# Fitting a minibinder to an SCP2 sterol-binding domain

The binder covers a patch of the SCP2 sterol-binding domain-containing protein from a Myxococcales bacterium: a short helix, the loop and strand that follow it, and the edge of another helix. Nonpolar side chains lie here among lysines and arginines.

Target sequence: MVDRIDNCQQYFDTIQDRFIADQAKGVEATYVYELSGNGGGTWTVSVKDQAVSVSEGSTDNASVTYTMKADDYVKLANGDLGGAKAVMTRKLKVSGSIPLARKMNNFLPPLKG

Starting binder, with 73 residues and three helices: SSLSEEELLKILKEIAKEAAKEAPAFDPADVEKELDEIVEKAEKGESDDDDISPEDLKKEAEEFKAYFKKLKQ

Predicted starting complex, target first:
Amino acid sequence: MVDRIDNCQQYFDTIQDRFIADQAKGVEATYVYELSGNGGGTWTVSVKDQAVSVSEGSTDNASVTYTMKADDYVKLANGDLGGAKAVMTRKLKVSGSIPLARKMNNFLPPLKG
Amino acid sequence: SSLSEEELLKILKEIAKEAAKEAPAFDPADVEKELDEIVEKAEKGESDDDDISPEDLKKEAEEFKAYFKKLKQ
């Protein structure tokens, strides 16, 4: 089990191993990650039929878009930066469906760090 | 140029209110725990954020928590 990541690419490379299919019943959503700066990029995580897939790039009509600096996202994913602090200080922007963003924590819970 | 204390407080409240709308994307128990930790560190004069003084961070966190509690209802 992956406990920590060193970069954004590793976060997305390990999604299949961390995805909890039983928690994704009835979920059909597309999550776009716009991660800026060194080590960043744009990734799309699609959830449907209790399965997950990841592709590079954006998609039209995303359910949720996360916008953050890449190095801050690594901290967020590892638990070094909390989600509430990230949104409060505007390091993280969560756009789109907040209820679907909340469900993400059920089938892709934070890393233990 | 400089802002009065009243103007700065108003700005902090607006930031906290707008940011709190995104907080339900996270587990309420984690949000509350994190905000309490932010306040505790700020009371010791500590801040993990180079852009915000401990005093301003504490005030923003307290306002954020207040708005988040309203959203949970």
């Amino acid at each position: 089990m992956v406990d920590r990541i060193d970069n954004c690419q590793q976060y997305f490379d390990t999604i299949q191993d961390r995805f909890i299919a039983d928690q994704a019943k009835g979920v059909e959503a597309t999550y776009v990650y716009e991660l800026s700066g060194n080590g960043g990029g744009t990734w799309t995580v699609s959830v449907k039929d209790q399965a997950v897939s990841v592709s590079e790039g954006s998609t039209d009509n995303a359910s949720v878009t996360y916008t953050m600096k890449a190095d801050d996202y690594v901290k967020l994913a590892n638990g070094d930066l909390g989600g509430a602090k990230a949104v409060m200080t505007r390091k993280l922007k969560v756009s789109g469906s907040i209820p679907l963003a909340r469900k993400m924590n059920n089938f892709l819970p934070p890393l233990k760090g | 140029s400089s802002l009065s204390e009243e103007e700065l407080l108003k700005i902090l409240k607006e930031i906290a209110k707008e940011a709190a709308k995104e907080a339900p994307a996270f587990d309420p128990a984690d949000v509350e725990k994190e905000l309490d930790e932010i306040v505790e560190k700020a009371e010791k004069g500590e801040s993990d954020d180079d852009d915000i003084s401990p005093e301003d961070l504490k005030k923003e966190a307290e306002e954020f928590k207040a708005y988040f509690k309203k959203l949970k209802q």

Every structure and binding effect described here is predicted by computation, not measured in a laboratory.

Binder helix 1 initially meets target V87, M88, R90, K93 and V94, and binder F26, in the next loop, rests against target G83, V87 and L92. Helix 2 covers target G82 through K85, the following loop reaches K85, and helix 3 gathers around M88. All target residues discussed are numbered above 73. Each mutant is made from and compared with the template, meaning the best design so far.

## 1. E to I at position 34

Changing E to I at position 34 gives a far poorer predicted binder. The helix 2 glutamate hydrogen-bonds to the backbone of target G83, A84 and K85, the first turn of a helix, where exposed NH groups typically welcome a carboxylate. Isoleucine's side chain cannot accept hydrogen bonds, which probably explains why the mutant has no reliable placement on the target.

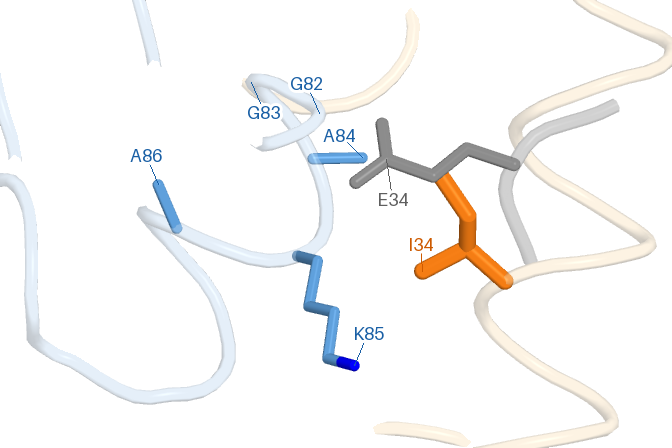
E to I at position 34 near target G82 through A86, with the old side chain gray, the new one orange and target residues blue. These views use one predicted model apiece and draw its polar contacts as dashes; the description keeps to bonds found in a majority of the models.

## 2. E to M at position 22, P to Q at position 24

With E to M at position 22 and P to Q at position 24, both in helix 1, the mutant is a better predicted binder and becomes the template. M22 keeps contact with target V87, K93 and V94 but gives up salt bridges to R90 and K93 and a hydrogen bond to the V94 backbone. Q24, like the proline, only grazes target I98 and R102, while binder F64 gains contact with A84. Methionine may suit the valines better, though neither substitution is tested alone.

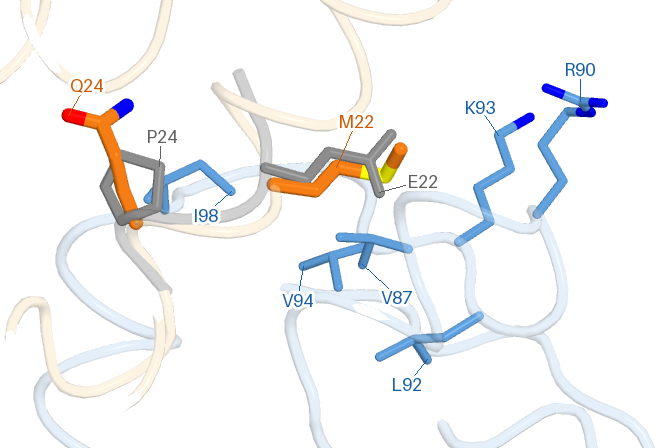
E to M at position 22 and P to Q at position 24, near target V87, R90, K93, V94 and I98.

## 3. E to V at position 34, E to W at position 60, F to L at position 64

Combining E to V at position 34, E to W at position 60 and F to L at position 64 makes a far poorer predicted binder. No dependable complex emerges. Losing the E34 hydrogen bonds could suffice, as mutant 1 suggests, but the other substitutions also reshape helix 3 where it meets target M88.

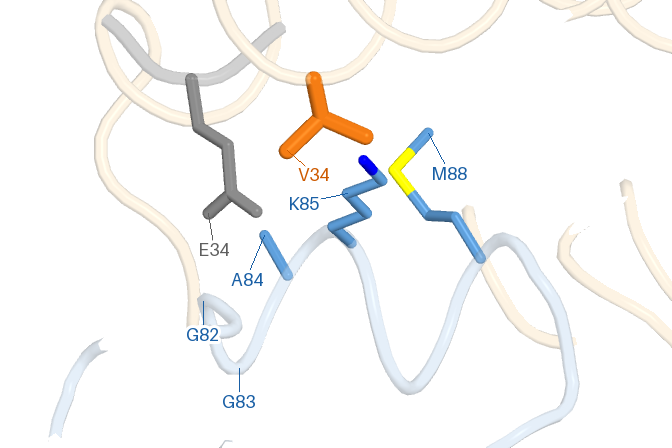
E to V at position 34, with target G82 through K85 and M88.

## 4. E to L at position 60

E to L at position 60 yields a better predicted binder, the new template. Both side chains reach from helix 3 to target M88, but leucine probably makes a more suitable neighbor for methionine because it brings no charge to a nonpolar contact. Binder L35 also gains contact with target A84, while A61 eases away from M88.

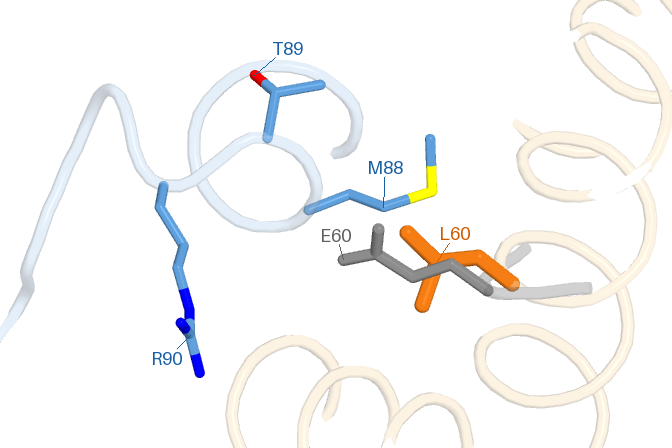
E to L at position 60, beside target M88, T89 and R90.

## 5. A to L at position 61

The mutant with A to L at position 61 is a poorer predicted binder, so alanine stays. Leucine does reach target M88, which alanine only brushes. However, binder I38 loses M88, F64 loses V87, and L35 shifts from A84 to M88. The added bulk in helix 3 seems to gain its contact by displacing its neighbors.

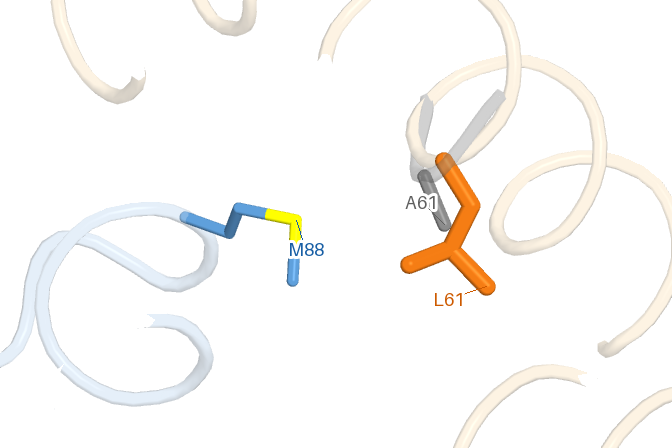
A to L at position 61, next to target M88.

## 6. F to E at position 26

A far poorer predicted binder results from F to E at position 26. The loop's phenylalanine lies against target G83 and L92, and its backbone hydrogen-bonds to R102; glutamate only skims G83, R102 and N105. Binder E34 also loses packing against K85, and L35 against A84. New contacts, from binder D49 to K91 and A61 to M88, do not compensate, suggesting that this site needs the nonpolar ring.

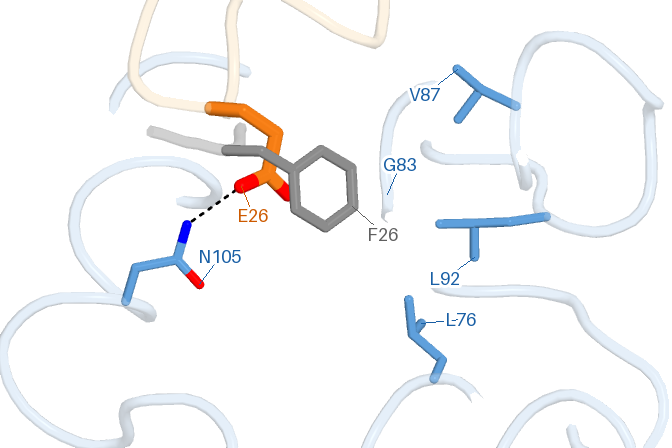
F to E at position 26, among target L76, G83, V87, L92 and N105.

## 7. F to E at position 26, I to L at position 38

Pairing F to E at position 26 with I to L at position 38 produces a far poorer predicted binder. In the template, I38 of helix 2 touches target K85 and M88; the mutant's placement is too uncertain to show what leucine does. Losing F26 is probably explanation enough, and L38 offers no rescue.

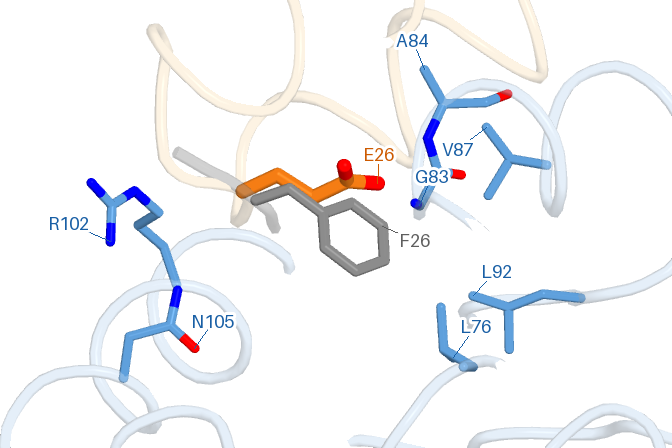
F to E at position 26, laid onto the template's pose near target G83, V87, L92 and R102.

## 8. D to E at position 49

D to E at position 49 gives a better predicted binder and is carried forward. The aspartate, in the loop after helix 2, scarcely reaches target K85 and T89. Glutamate rests against T89 and forms a salt bridge with K91, while binder L57 gains contact with M88. The extra methylene plausibly brings the same charge within reach of a partner.

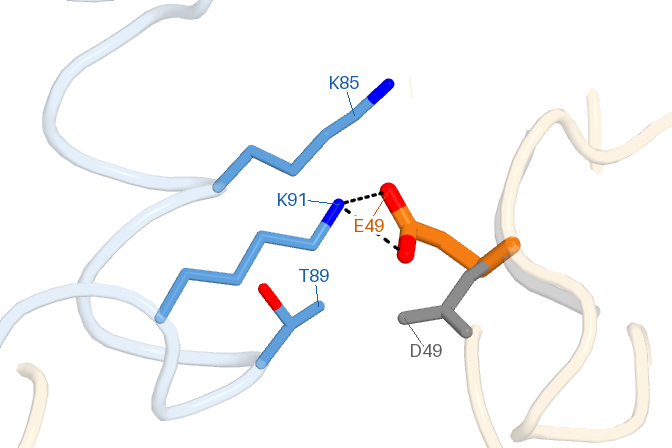
D to E at position 49, with target K85, T89 and K91.

## 9. D to A at position 30, D to V at position 48, L to M at position 57

Together, D to A at position 30, D to V at position 48 and L to M at position 57 make a better predicted binder, and all enter the template. Loop position 48 trades its salt bridge with target K85 for packing and a backbone hydrogen bond to that lysine, whose long hydrocarbon stem can accommodate a nonpolar neighbor.

M57 only brushes target M88 and T89, where leucine sat against M88, and position 30 has no lasting contact either way. Binder E34 regains a hydrogen bond to the G83 backbone. The gain cannot be assigned to any one substitution.

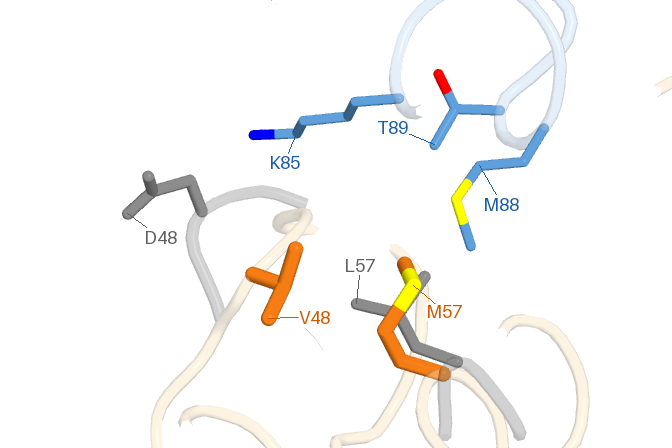
D to V at position 48 and L to M at position 57, near target K85, M88 and T89.

## 10. F to I at position 64

With F to I at position 64, the mutant is a poorer predicted binder and is set aside. The helix 3 ring spans target A84, V87 and M88, whereas isoleucine reaches only M88. Binder M57 gains contact with M88, but apparently cannot replace that broad coverage.

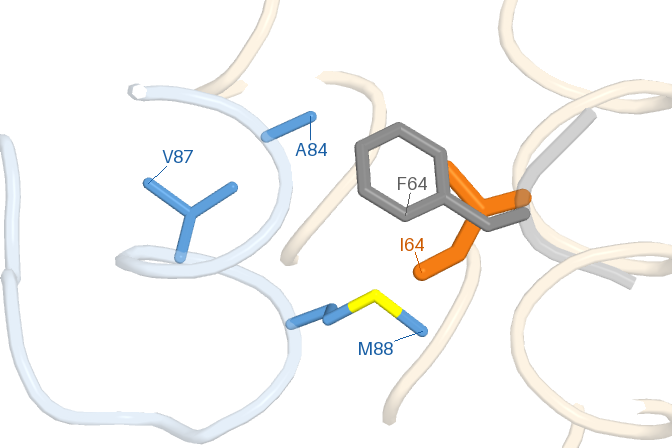
F to I at position 64, beside target A84, V87 and M88.

## 11. D to I at position 27, D to G at position 51

D to I at position 27 with D to G at position 51 gives a comparable predicted binder, leaving the template unchanged. Neither loop aspartate holds onto the target; afterward, I27 just grazes N105 and G51 stays free. Binder Q24 gains contact with I98 and E49 with K85, while I38 loses M88, so the shifts may cancel.

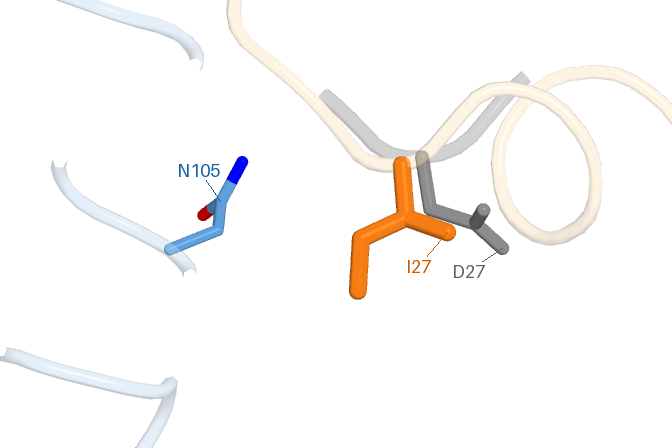
D to I at position 27, near target N105.

## 12. S to N at position 2

Predicted binding is about the same after S to N at position 2, and the template stands. Neither polar residue engages the target from this spot near the binder's amino terminus.

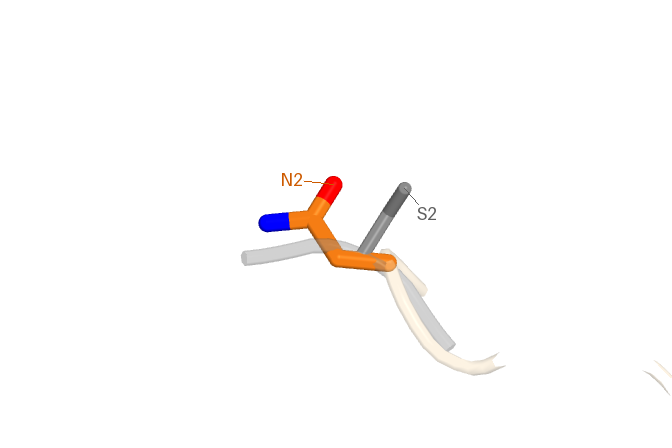
S to N at position 2, with no target residue close enough to draw.

## 13. L to A at position 35

L to A at position 35 makes a similar predicted binder and is not retained. Shortening this helix 2 side chain removes its contact with target A84. Binder I38 also loses M88 and F64 loses V87, while P28 gains R102. The contacts do not readily explain this tolerance, but the leucine appears dispensable.

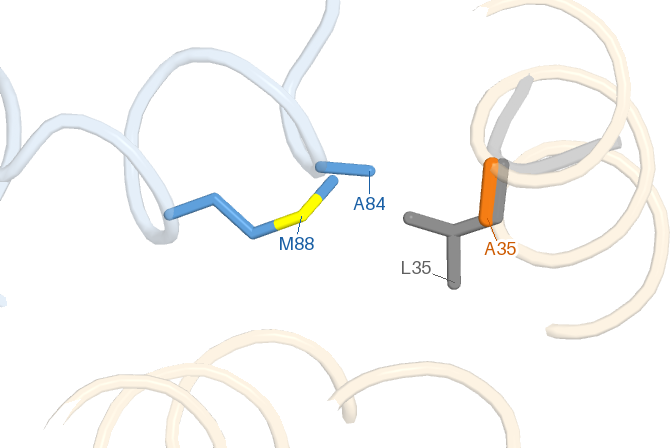
L to A at position 35, with target A84 and M88.

## 14. V to F at position 31, E to S at position 34

The mutant carrying V to F at position 31 and E to S at position 34 is a far poorer predicted binder. Its bound arrangement is unresolved. Serine may be too short to replace glutamate at the backbone of target G83 through K85, and phenylalanine may crowd A84, which V31 lightly touches. These possibilities cannot be separated here.

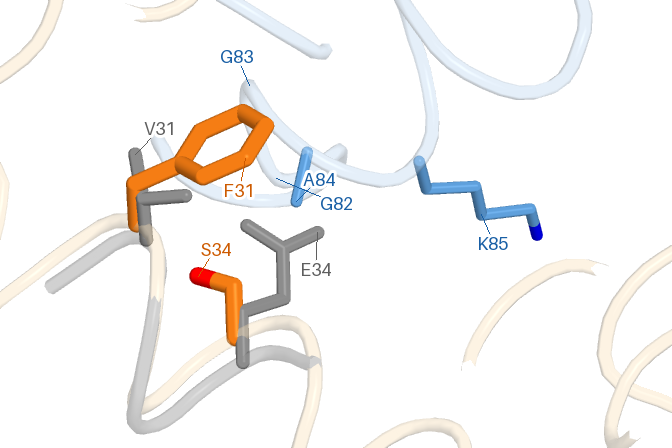
V to F at position 31 and E to S at position 34, near target G82 through K85.

## 15. V to I at position 39

V to I at position 39 leaves predicted binding essentially unchanged, so valine remains. Although it belongs to helix 2, this position makes no persistent target contact with either side chain.

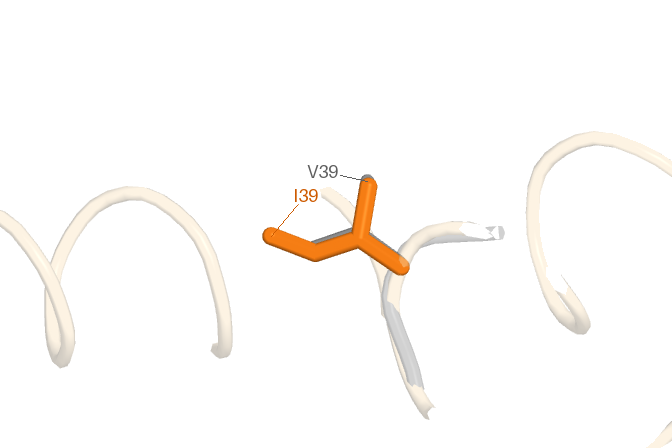
V to I at position 39, with no target residue within drawing range.

## 16. L to I at position 8

A roughly equivalent predicted binder follows from L to I at position 8, and the template is kept. Neither residue engages the target from this part of helix 1, and the substitution preserves size and nonpolar character.

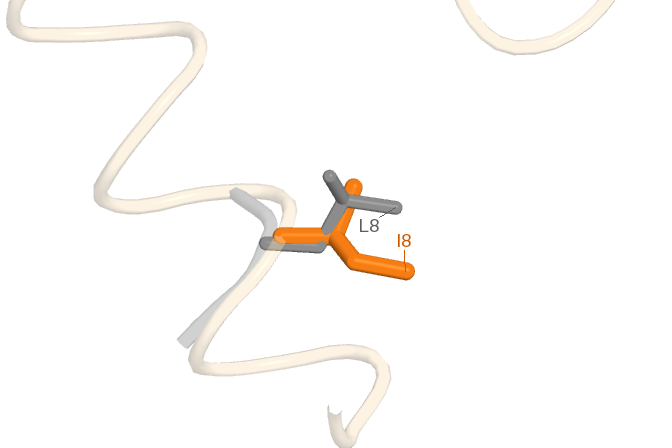
L to I at position 8, with no target residue near enough to show.

## 17. F to T at position 26, L to Y at position 60

F to T at position 26 plus L to Y at position 60 makes a far poorer predicted binder. It cannot be placed on the target with confidence. Threonine probably cannot cover target G83 and L92 as the ring does, and tyrosine may fit poorly beside M88. Either or both could be responsible.

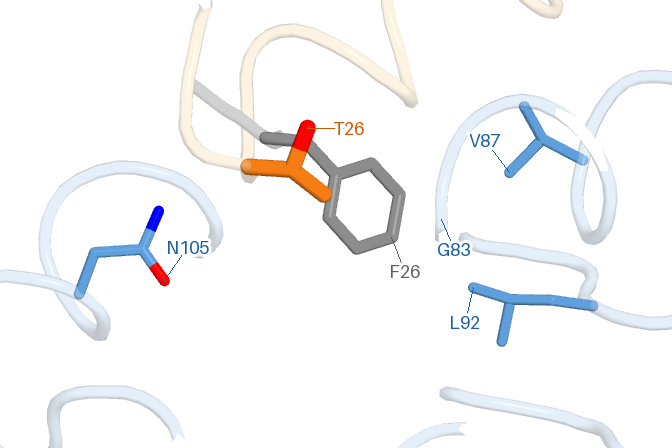
F to T at position 26, among target G83, V87, L92 and N105.

## 18. A to K at position 23, A to V at position 61

With A to K at position 23 and A to V at position 61, the result is a far poorer predicted binder. No trustworthy complex is obtained. The alanines lightly touch target V87 and M88, respectively, so larger residues may crowd the interface, as leucine seems to in mutant 5. Lysine also adds positive charge near a basic surface, but neither substitution is isolated.

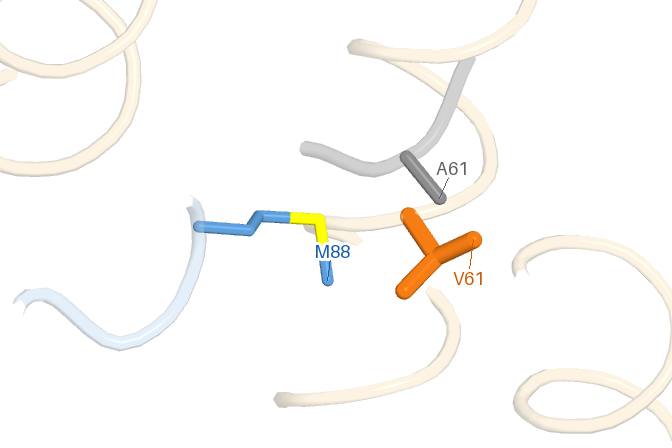
A to V at position 61, beside target M88.

## 19. D to P at position 50

D to P at position 50 gives about as good a predicted binder as the template, which stays. Neither residue maintains a target contact, and the loop appears to tolerate proline's restricted backbone.

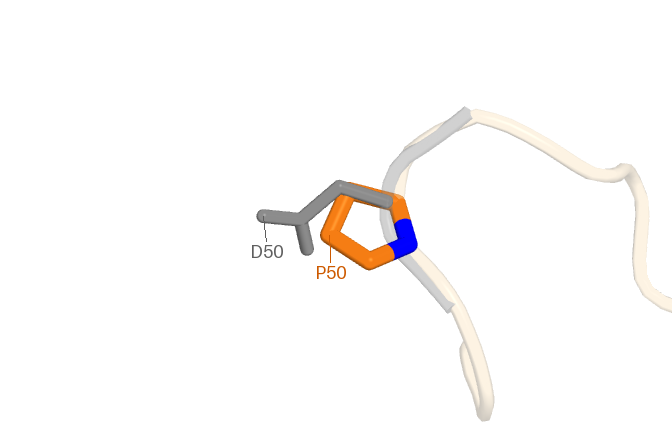
D to P at position 50, with no target residue close enough to appear.

## The final design and what the target wants

Mutant 9 is the best design overall, and a far better predicted binder than the start. It carries E to M at position 22, P to Q at 24, D to A at 30, D to V at 48, D to E at 49, L to M at 57 and E to L at 60.

Final sequence: SSLSEEELLKILKEIAKEAAKMAQAFDPAAVEKELDEIVEKAEKGESVEDDISPEDMKKLAEEFKAYFKKLKQ

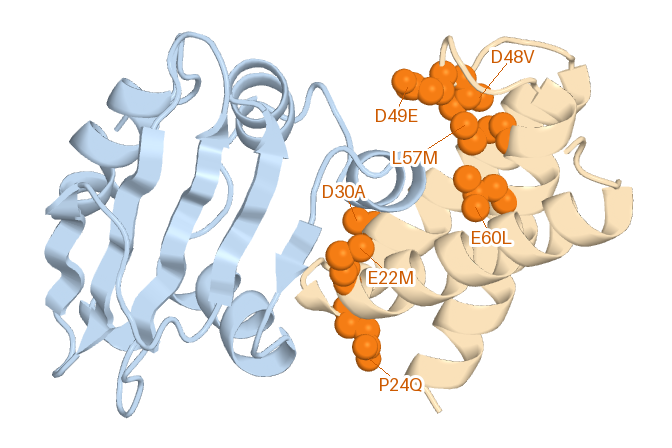
The final complex, with the target pale blue, the binder pale orange and side chains that differ from the start as orange spheres.

The predictions favor keeping glutamate at binder position 34, against the backbone of target G83 through K85, and phenylalanine at 26, against G83 and L92. Every mutant lacking either is a far poorer predicted binder.

Around target V87 and M88, they favor nonpolar side chains of suitable size: phenylalanine at binder position 64, leucine at 60 and a small alanine at 61, with A19 and I38 also lining the modelled interface. At the rim, they favor glutamate at 49, long enough to reach target K91. Binder M22 against the target strand and V48 against K85 belong to favored combinations, though their separate contributions are unknown.

The predictions argue against charge at binder positions 26 and 60, extra bulk at 61 and loss of the ring at 64. Substitutions away from the contact surface, such as those at 2, 8, 39 and 50, leave predicted binding much as it is.